The site on this target, a PadR-family transcription regulator domain from Bacillota, posed a mixed chemical problem. Its helices displayed tyrosines, which offer both a ring to cover and a hydroxyl to satisfy, while a neighbouring glycine-rich loop ran into a string of positive charges. The binder was a helical miniprotein of 69 residues.

Target: MAKDISKEMIRGATDGIVLNILAQGDSYGYLMVQQVAQLSEGQYQLNEATLYTIFRRLTKNGWVESYYGDESQGGRRKYYRITASGTQQLADFRQEWRFAKDIITKLVTGELSHDQWNNY

Starting binder: MRRRKRRLIRVAERLLREFPDADEDARRFLRSVKKLLKEADDEEDIEELEDWLREMAQDEGFDFEELLE

Folding the sequences together gives this model.
């Protein structure tokens, strides 16, 4: 809780995090670990074992696929890219996330926001 | 499959020696791949982990085929 987001708080969102990054551009294993750390400003370190499991699951579900890139830099590189089905899954996740966060905020804080009281 | 696994684990260990303790990202990545290699029982998984090591080595300027030797 102190410096890193807890595993329990992030659970269920990691597939969406990976899909969102891939929706911005194809990536690969080593880069993805760095991208998550950078985007979270060091507040979340995606474990490599977890990422490996996520890639396997997303691929099995048809949301992600891999390919070998340009060999001009002295060897092949395995890239991951989001599929059309994965883009739809990401859209579904974003909608569900928005709904869930609003509900969880109300339940955990026990307060209605001042914006709710002032206008609607 | 066991020989390929051991060879790849040695590559990860050789790479670990190339990064200072302060390079936590690179070292954490290599330790995690090594752990996954020790647990792997499927050729497809081993091939994927080899690809991850190759990608990392190339990004960091190492000759992966030389490390396999």
């Amino acid at each position: 809780m102190a410096k890193d987001i807890s595993k329990e708080m992030i659970r269920g969102a990691t597939d969406g995090i990976v899909l969102n990054i891939l929706a911005q551009g194809d990536s690969y294993g080593y880069l993805m670990v760095q991208q998550v750390a950078q985007l979270s400003e060091g507040q979340y370190q995606l474990n490599e074992a977890t990422l490996y499991t996520i890639f396997r699951r997303l691929t099995k579900n048809g949301w992600v696929e891999s390919y070998y890139g340009d060999e001009s830099q002295g060897g092949r590189r395995k890239y991951y890219r989001i599929t059309a089905s994965g883009t739809q899954q990401l859209a579904d996740f974003r909608q569900e996330w928005r709904f869930a966060k609003d509900i969880i905020t109300k339940l955990v804080t026990g307060e209605l926001s001042h914006d709710q009281w002032n206008n609607y | 499959m066991r020989r390929r696994k051991r060879r790849l684990i040695r590559v990860a260990e050789r790479l670990l020696r190339e990064f200072p303790d302060a390079d936590e990202d690179a070292r954490r990545f290599l330790r995690s791949v090594k752990k996954l290699l020790k647990e792997a029982d499927d050729e497809e998984d081993i091939e994927e982990l080899e690809d991850w090591l190759r990608e990392m080595a190339q990004d960091e300027g190492f000759d992966f085929e030389e490390l396999l030797e």

All structures here were predicted, and every verdict on binding was computed from them rather than measured.

At the start, the binder's third helix made most of the contacts, with its Trp52 lying against target Gly29, Leu51, Tyr52 and Phe55. Each step below mutated the current lead, the best design up to that point.

## Step 1: Three positions in helix 3

Arg54Leu, Gln58Asn and Glu60Ser together weakened predicted affinity. Binder Arg54 had sat near the like-charged target Arg76, Gln58 against target Gly75, and Glu60 in a hydrogen bond with target Tyr30. No reliable bound structure emerged, so the cost could not be assigned, and the starting design remained the lead.

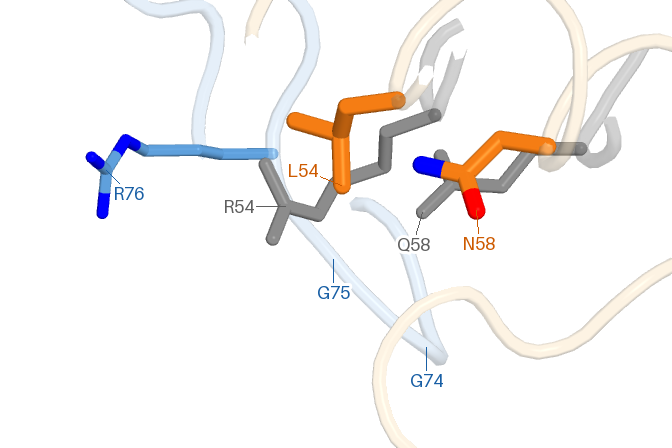
Gln58Asn and Arg54Leu near target Gly74, Gly75 and Arg76, with old side chains gray, new ones orange and target residues blue. These views use one predicted model apiece and draw its polar contacts as dashes; the text goes by what most predictions agree on, which may be fewer bonds.

## Step 2: Position 54 alone

The Arg54Phe variant was predicted to bind far more strongly and became the current lead. The new ring rested on target Gly75 and Arg76. It probably helped twice, removing a repulsion and laying a flat surface against a loop whose glycine leaves the backbone exposed.

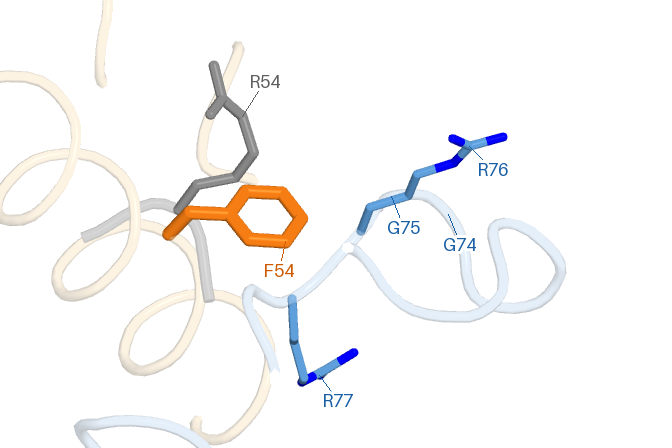
Arg54Phe beside target Gly74, Gly75, Arg76 and Arg77.

## Step 3: Positions 28 and 49

For Arg28Asn with Leu49Ile, the computed result was a large loss. Binder Arg28 had hydrogen-bonded to target Gln45, while Leu49 had no consistent partner. The complex could no longer be modelled with confidence. Asparagine's shorter reach or isoleucine's poorer fit to a helix might have been responsible.

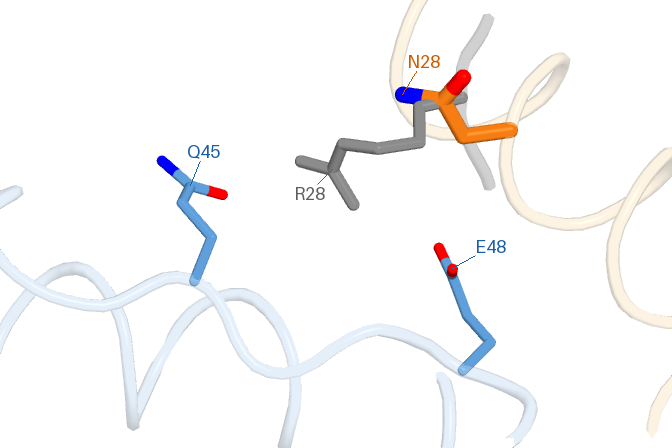
Arg28Asn near target Gln45 and Glu48.

## Step 4: Three glutamates

Glu44Thr, Glu48Asp and Glu55Asp improved predicted affinity, and all were carried forward. Binder Asp48 kept the salt bridge to target Lys78 and hydrogen-bonded to target Tyr52 in place of Tyr80. Asp55 still bonded to the backbone of target Lys78, losing those of Gly29 and Tyr30 but adding a bond with Arg77. Thr44 only grazed the target. The shorter acids apparently sufficed, though no mutation could be credited alone.

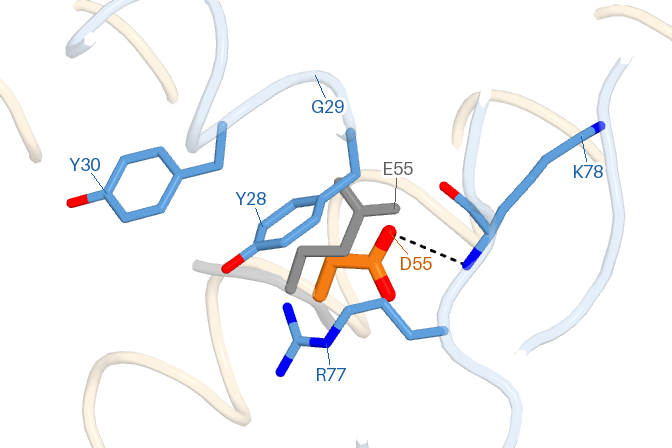
Glu55Asp among target Tyr28, Gly29, Tyr30, Arg77 and Lys78.

## Step 5: Positions 25, 32 and 54

All told, the Asp25Glu, Ser32Lys and Phe54Ala variant was expected to bind far more weakly, and its placement was uncertain. Binder Asp25 had been peripheral, but Ser32 had hydrogen-bonded to target Glu48 and Phe54 had covered target Arg76. Losing the ring or crowding the serine's position could each explain the drop.

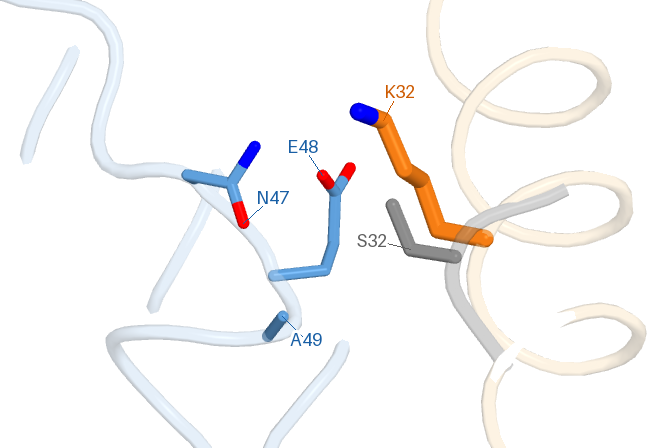
Ser32Lys beside target Asn47, Glu48 and Ala49.

## Step 6: A hydroxyl at position 26

Ala26Thr brought a predicted loss relative to the current lead. The alanine had only brushed target Tyr30, whereas threonine hydrogen-bonded to it, so the contacts did not explain the result. Threonine's lower helix propensity may have outweighed the bond.

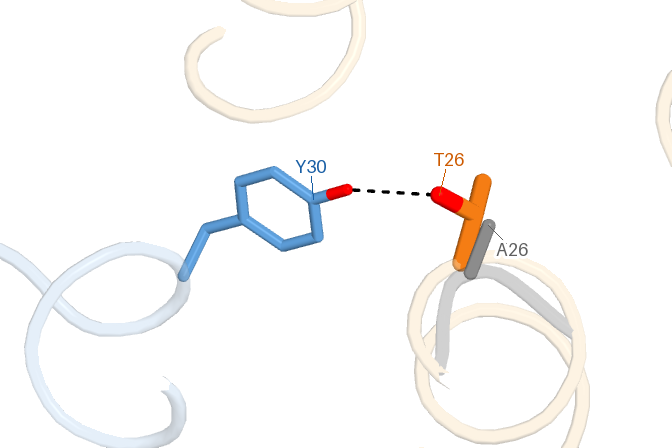
Ala26Thr next to target Tyr30.

## Step 7: An aromatic at position 55

Asp55Trp sharply weakened predicted affinity and left no dependable bound structure. The aspartate had lain against target Tyr28 and Arg77 and bonded to the backbone of target Lys78. An indole was probably too bulky here, and it cannot accept hydrogen bonds as a carboxylate does.

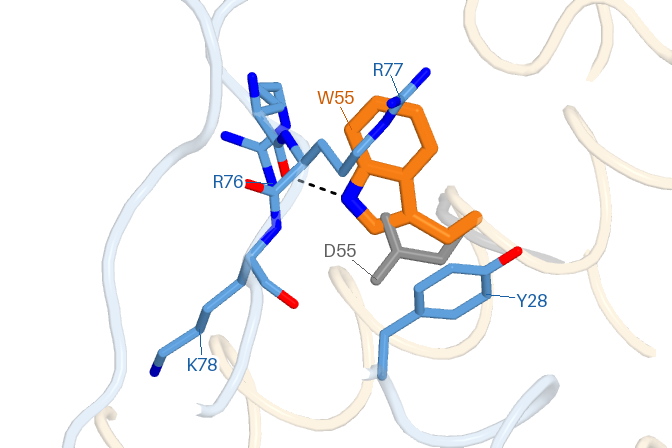
Asp55Trp among target Tyr28, Arg76, Arg77 and Lys78.

## Step 8: Positions 50 and 51

The Glu50Lys and Asp51Ser variant was modelled as binding more strongly and became the current lead. Binder position 50, previously without a stable partner, now hydrogen-bonded to the backbone of target Gly74. Ser51 gave up the aspartate's links to target Tyr68 and Lys78 for a bond to the Arg76 backbone, while binder Glu47 gained a salt bridge with that arginine. Gripping the loop's backbone seemingly repaid the loss of two acids.

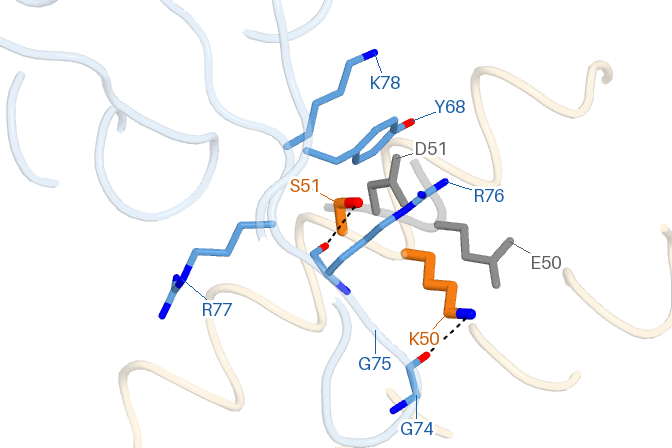
Asp51Ser and Glu50Lys near target Tyr68, Gly74, Arg76 and Lys78.

## Step 9: Positions 47 and 48

For Glu47Gln with Asp48Tyr, the computed outcome was a large loss. Binder Gln47 lacked the salt bridge to target Arg76. Tyr48 still touched target Tyr52 and Lys78, but without the aspartate's hydrogen bond and salt bridge. Removing both charges probably suited this basic patch poorly.

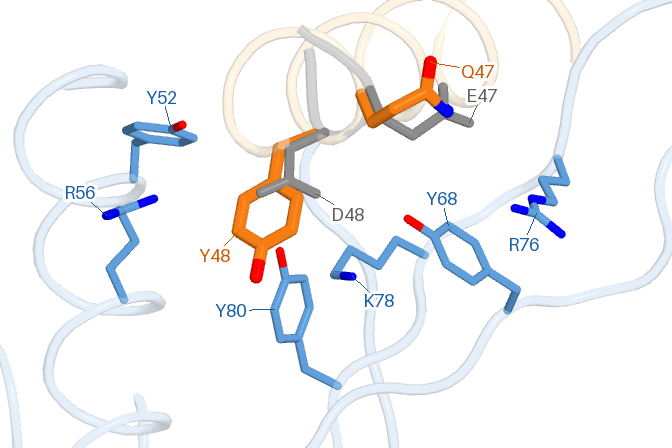
Asp48Tyr and Glu47Gln near target Tyr52, Tyr68, Arg76 and Lys78.

## Step 10: Positions 51 and 52

Ser51Asp and Trp52Phe greatly weakened predicted affinity. Binder Asp51 lost the bond to the target Arg76 backbone, and Phe52 no longer reached target Phe55. Since earlier leads had tolerated Asp51, the smaller ring was a plausible culprit, though it was not tested alone.

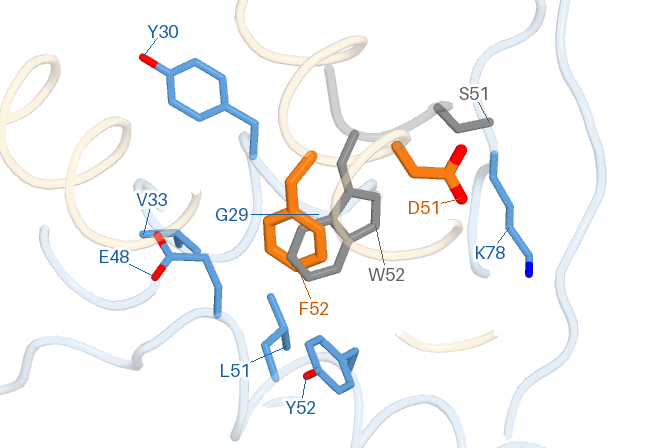
Trp52Phe and Ser51Asp near target Gly29, Leu51, Tyr52 and Lys78.

## Step 11: Positions 36 and 54

The Leu36Ile and Phe54Ser variant was predicted to bind much more weakly, with no trustworthy binding geometry. Binder Leu36 had contacted target Ala49, and Phe54 had spanned target Gly75 to Arg77. Serine could hardly cover that surface, though the isoleucine may have contributed too.

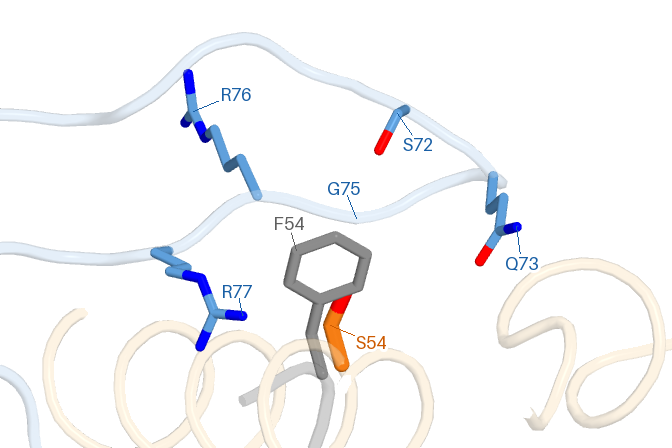
Phe54Ser, overlaid on the earlier design's pose, beside target Gly75, Arg76 and Arg77.

## Step 12: Position 29

Phe29Ile produced a large computed loss. Isoleucine touched target Tyr30 and Glu48 just as phenylalanine had, but binder Trp52 exchanged target Tyr52 and Phe55 for Tyr30 and Val33. This suggested that Phe29 helped hold the tryptophan in position, a role its own target contacts did not reveal.

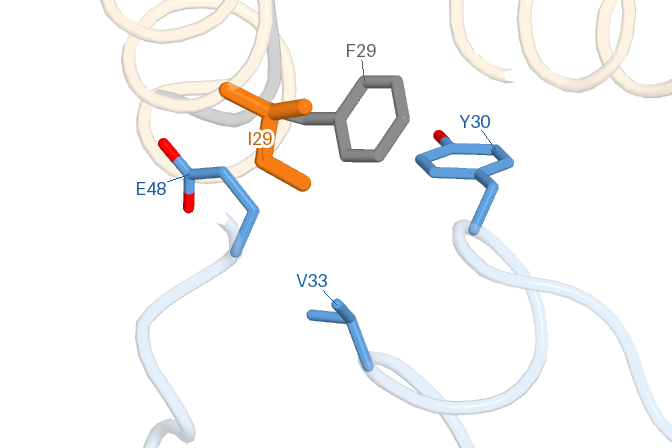
Phe29Ile beside target Tyr30, Val33 and Glu48.

## Step 13: Position 59

Asp59Glu weakened predicted affinity. The glutamate kept the hydrogen bond to target Tyr28 and the salt bridge to target Arg77, but stopped packing against Tyr28, and binder Glu60 lost its packing with target Tyr30. The extra methylene apparently loosened a close fit.

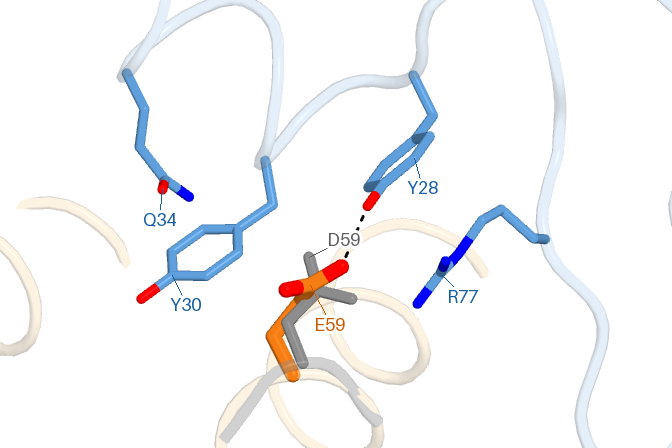
Asp59Glu among target Tyr28, Tyr30, Gln34 and Arg77.

## Step 14: Positions 25 and 55

The Asp25Ile and Asp55Gln variant was expected to bind more strongly and became the current lead. Binder Gln55 surrendered a salt bridge to target Arg77 but packed against it, hydrogen-bonding to the backbones of both target Gly29 and Tyr30, where the aspartate had reached only Gly29. Ile25 lightly touched target Val33, Gln34, Ala37 and Glu48, and binder Phe54 spread onto target Glu71 and Gln73. Either mutation could have driven the gain.

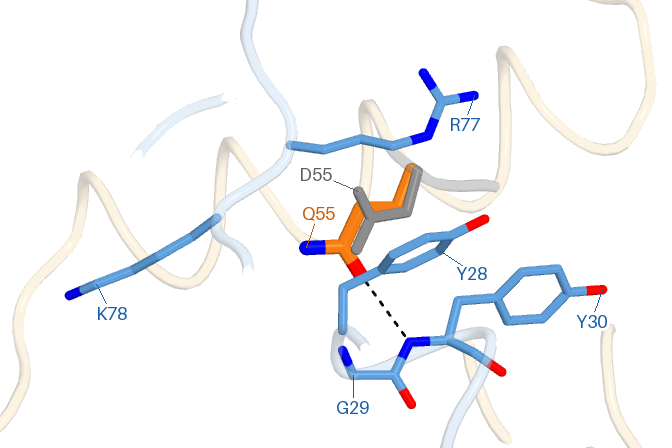
Asp55Gln among target Tyr28, Gly29, Tyr30, Arg77 and Lys78.

## Step 15: Two alanines

For Ser32Ala with Glu65Ala, the prediction was a large loss, without a convincing complex. Alanine removed the binder hydroxyl that had bonded to target Glu48. Binder Glu65, in helix 4, had lain against target Gln73 and Gly74; its hydrogen bond joined two backbones, so truncation would mainly have threatened its packing.

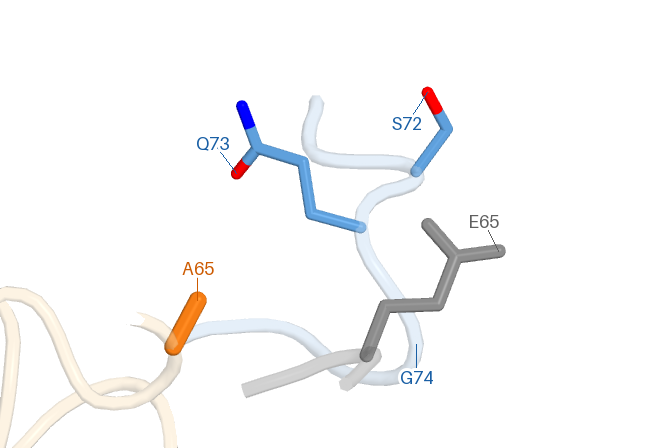
Glu65Ala, overlaid on the earlier design's pose, near target Ser72, Gln73 and Gly74.

## Step 16: Positions 36 and 58

Leu36Met and Gln58Lys left predicted affinity about the same, and neither was kept. Binder Met36 added target Glu48 and Tyr52 to the leucine's contact with Ala49, and Lys58 hydrogen-bonded to target Ser72 instead of Gln73. Binder Phe54, however, lost target Glu71 and Gln73, so gains and losses may have cancelled.

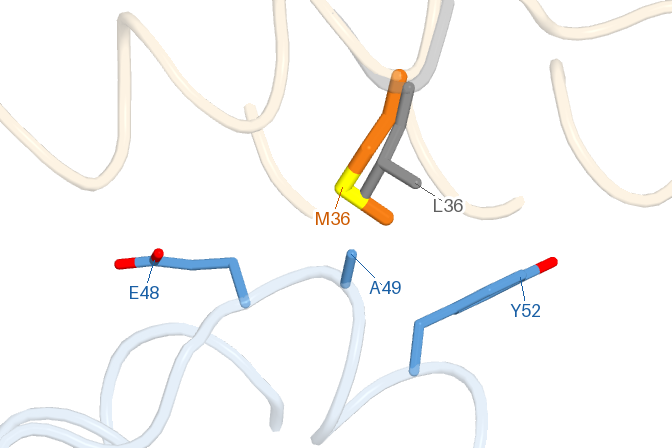
Leu36Met beside target Glu48, Ala49 and Tyr52.

## Step 17: Two phenylalanines

The Leu49Phe and Trp52Phe variant was modelled as binding far more weakly. Binder Phe49 merely preserved the contact with target Tyr52, while Phe52 lost target Glu48, Leu51 and Phe55. As in step 10, the smaller ring seemed unable to fill the tryptophan's place.

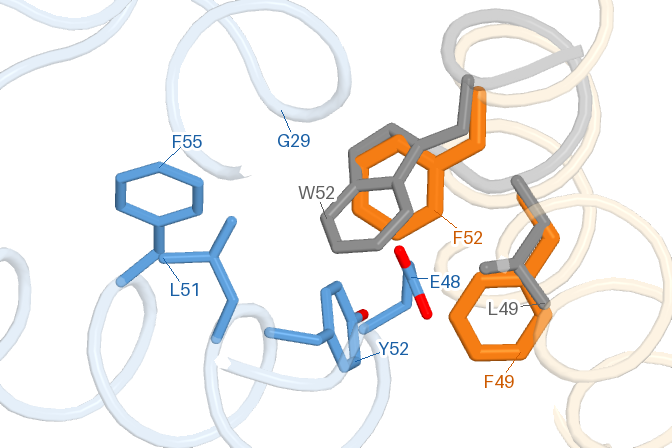
Trp52Phe and Leu49Phe near target Gly29, Glu48, Leu51, Tyr52 and Phe55.

## The resulting design

The lead from step 14 was the best overall, with a confidently modelled interface and far stronger predicted binding than the start. It carried Asp25Ile, Glu44Thr, Glu48Asp, Glu50Lys, Asp51Ser, Arg54Phe and Glu55Gln.

Final binder: MRRRKRRLIRVAERLLREFPDADEIARRFLRSVKKLLKEADDETDIEDLKSWLFQMAQDEGFDFEELLE

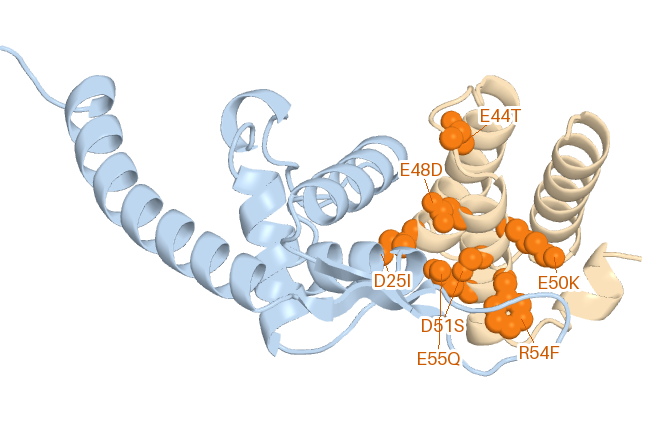
The final complex, with the target pale blue, the binder pale orange and side chains that differ from the start as orange spheres.

The predictions favored an aromatic framework on the binder: Trp52 against the target's helices, Phe29 apparently supporting it, and Phe54 across the target's Glu71 to Arg77 loop. Around it, they favored polar groups that reached the target's backbone, namely Lys50, Ser51 and Gln55, and short acids at binder positions 48 and 59, each pairing a target tyrosine with a basic residue. Binder Arg28, Ser32, Glu60 and Glu65 also appeared worth keeping, although each was changed only alongside other residues.

They disfavored arginine at binder position 54, shrinking the three aromatics, tryptophan at 55, threonine at 26, a longer acid at 59, and removing the acids at 47 and 48 together. An added contact was not in itself enough to raise predicted affinity.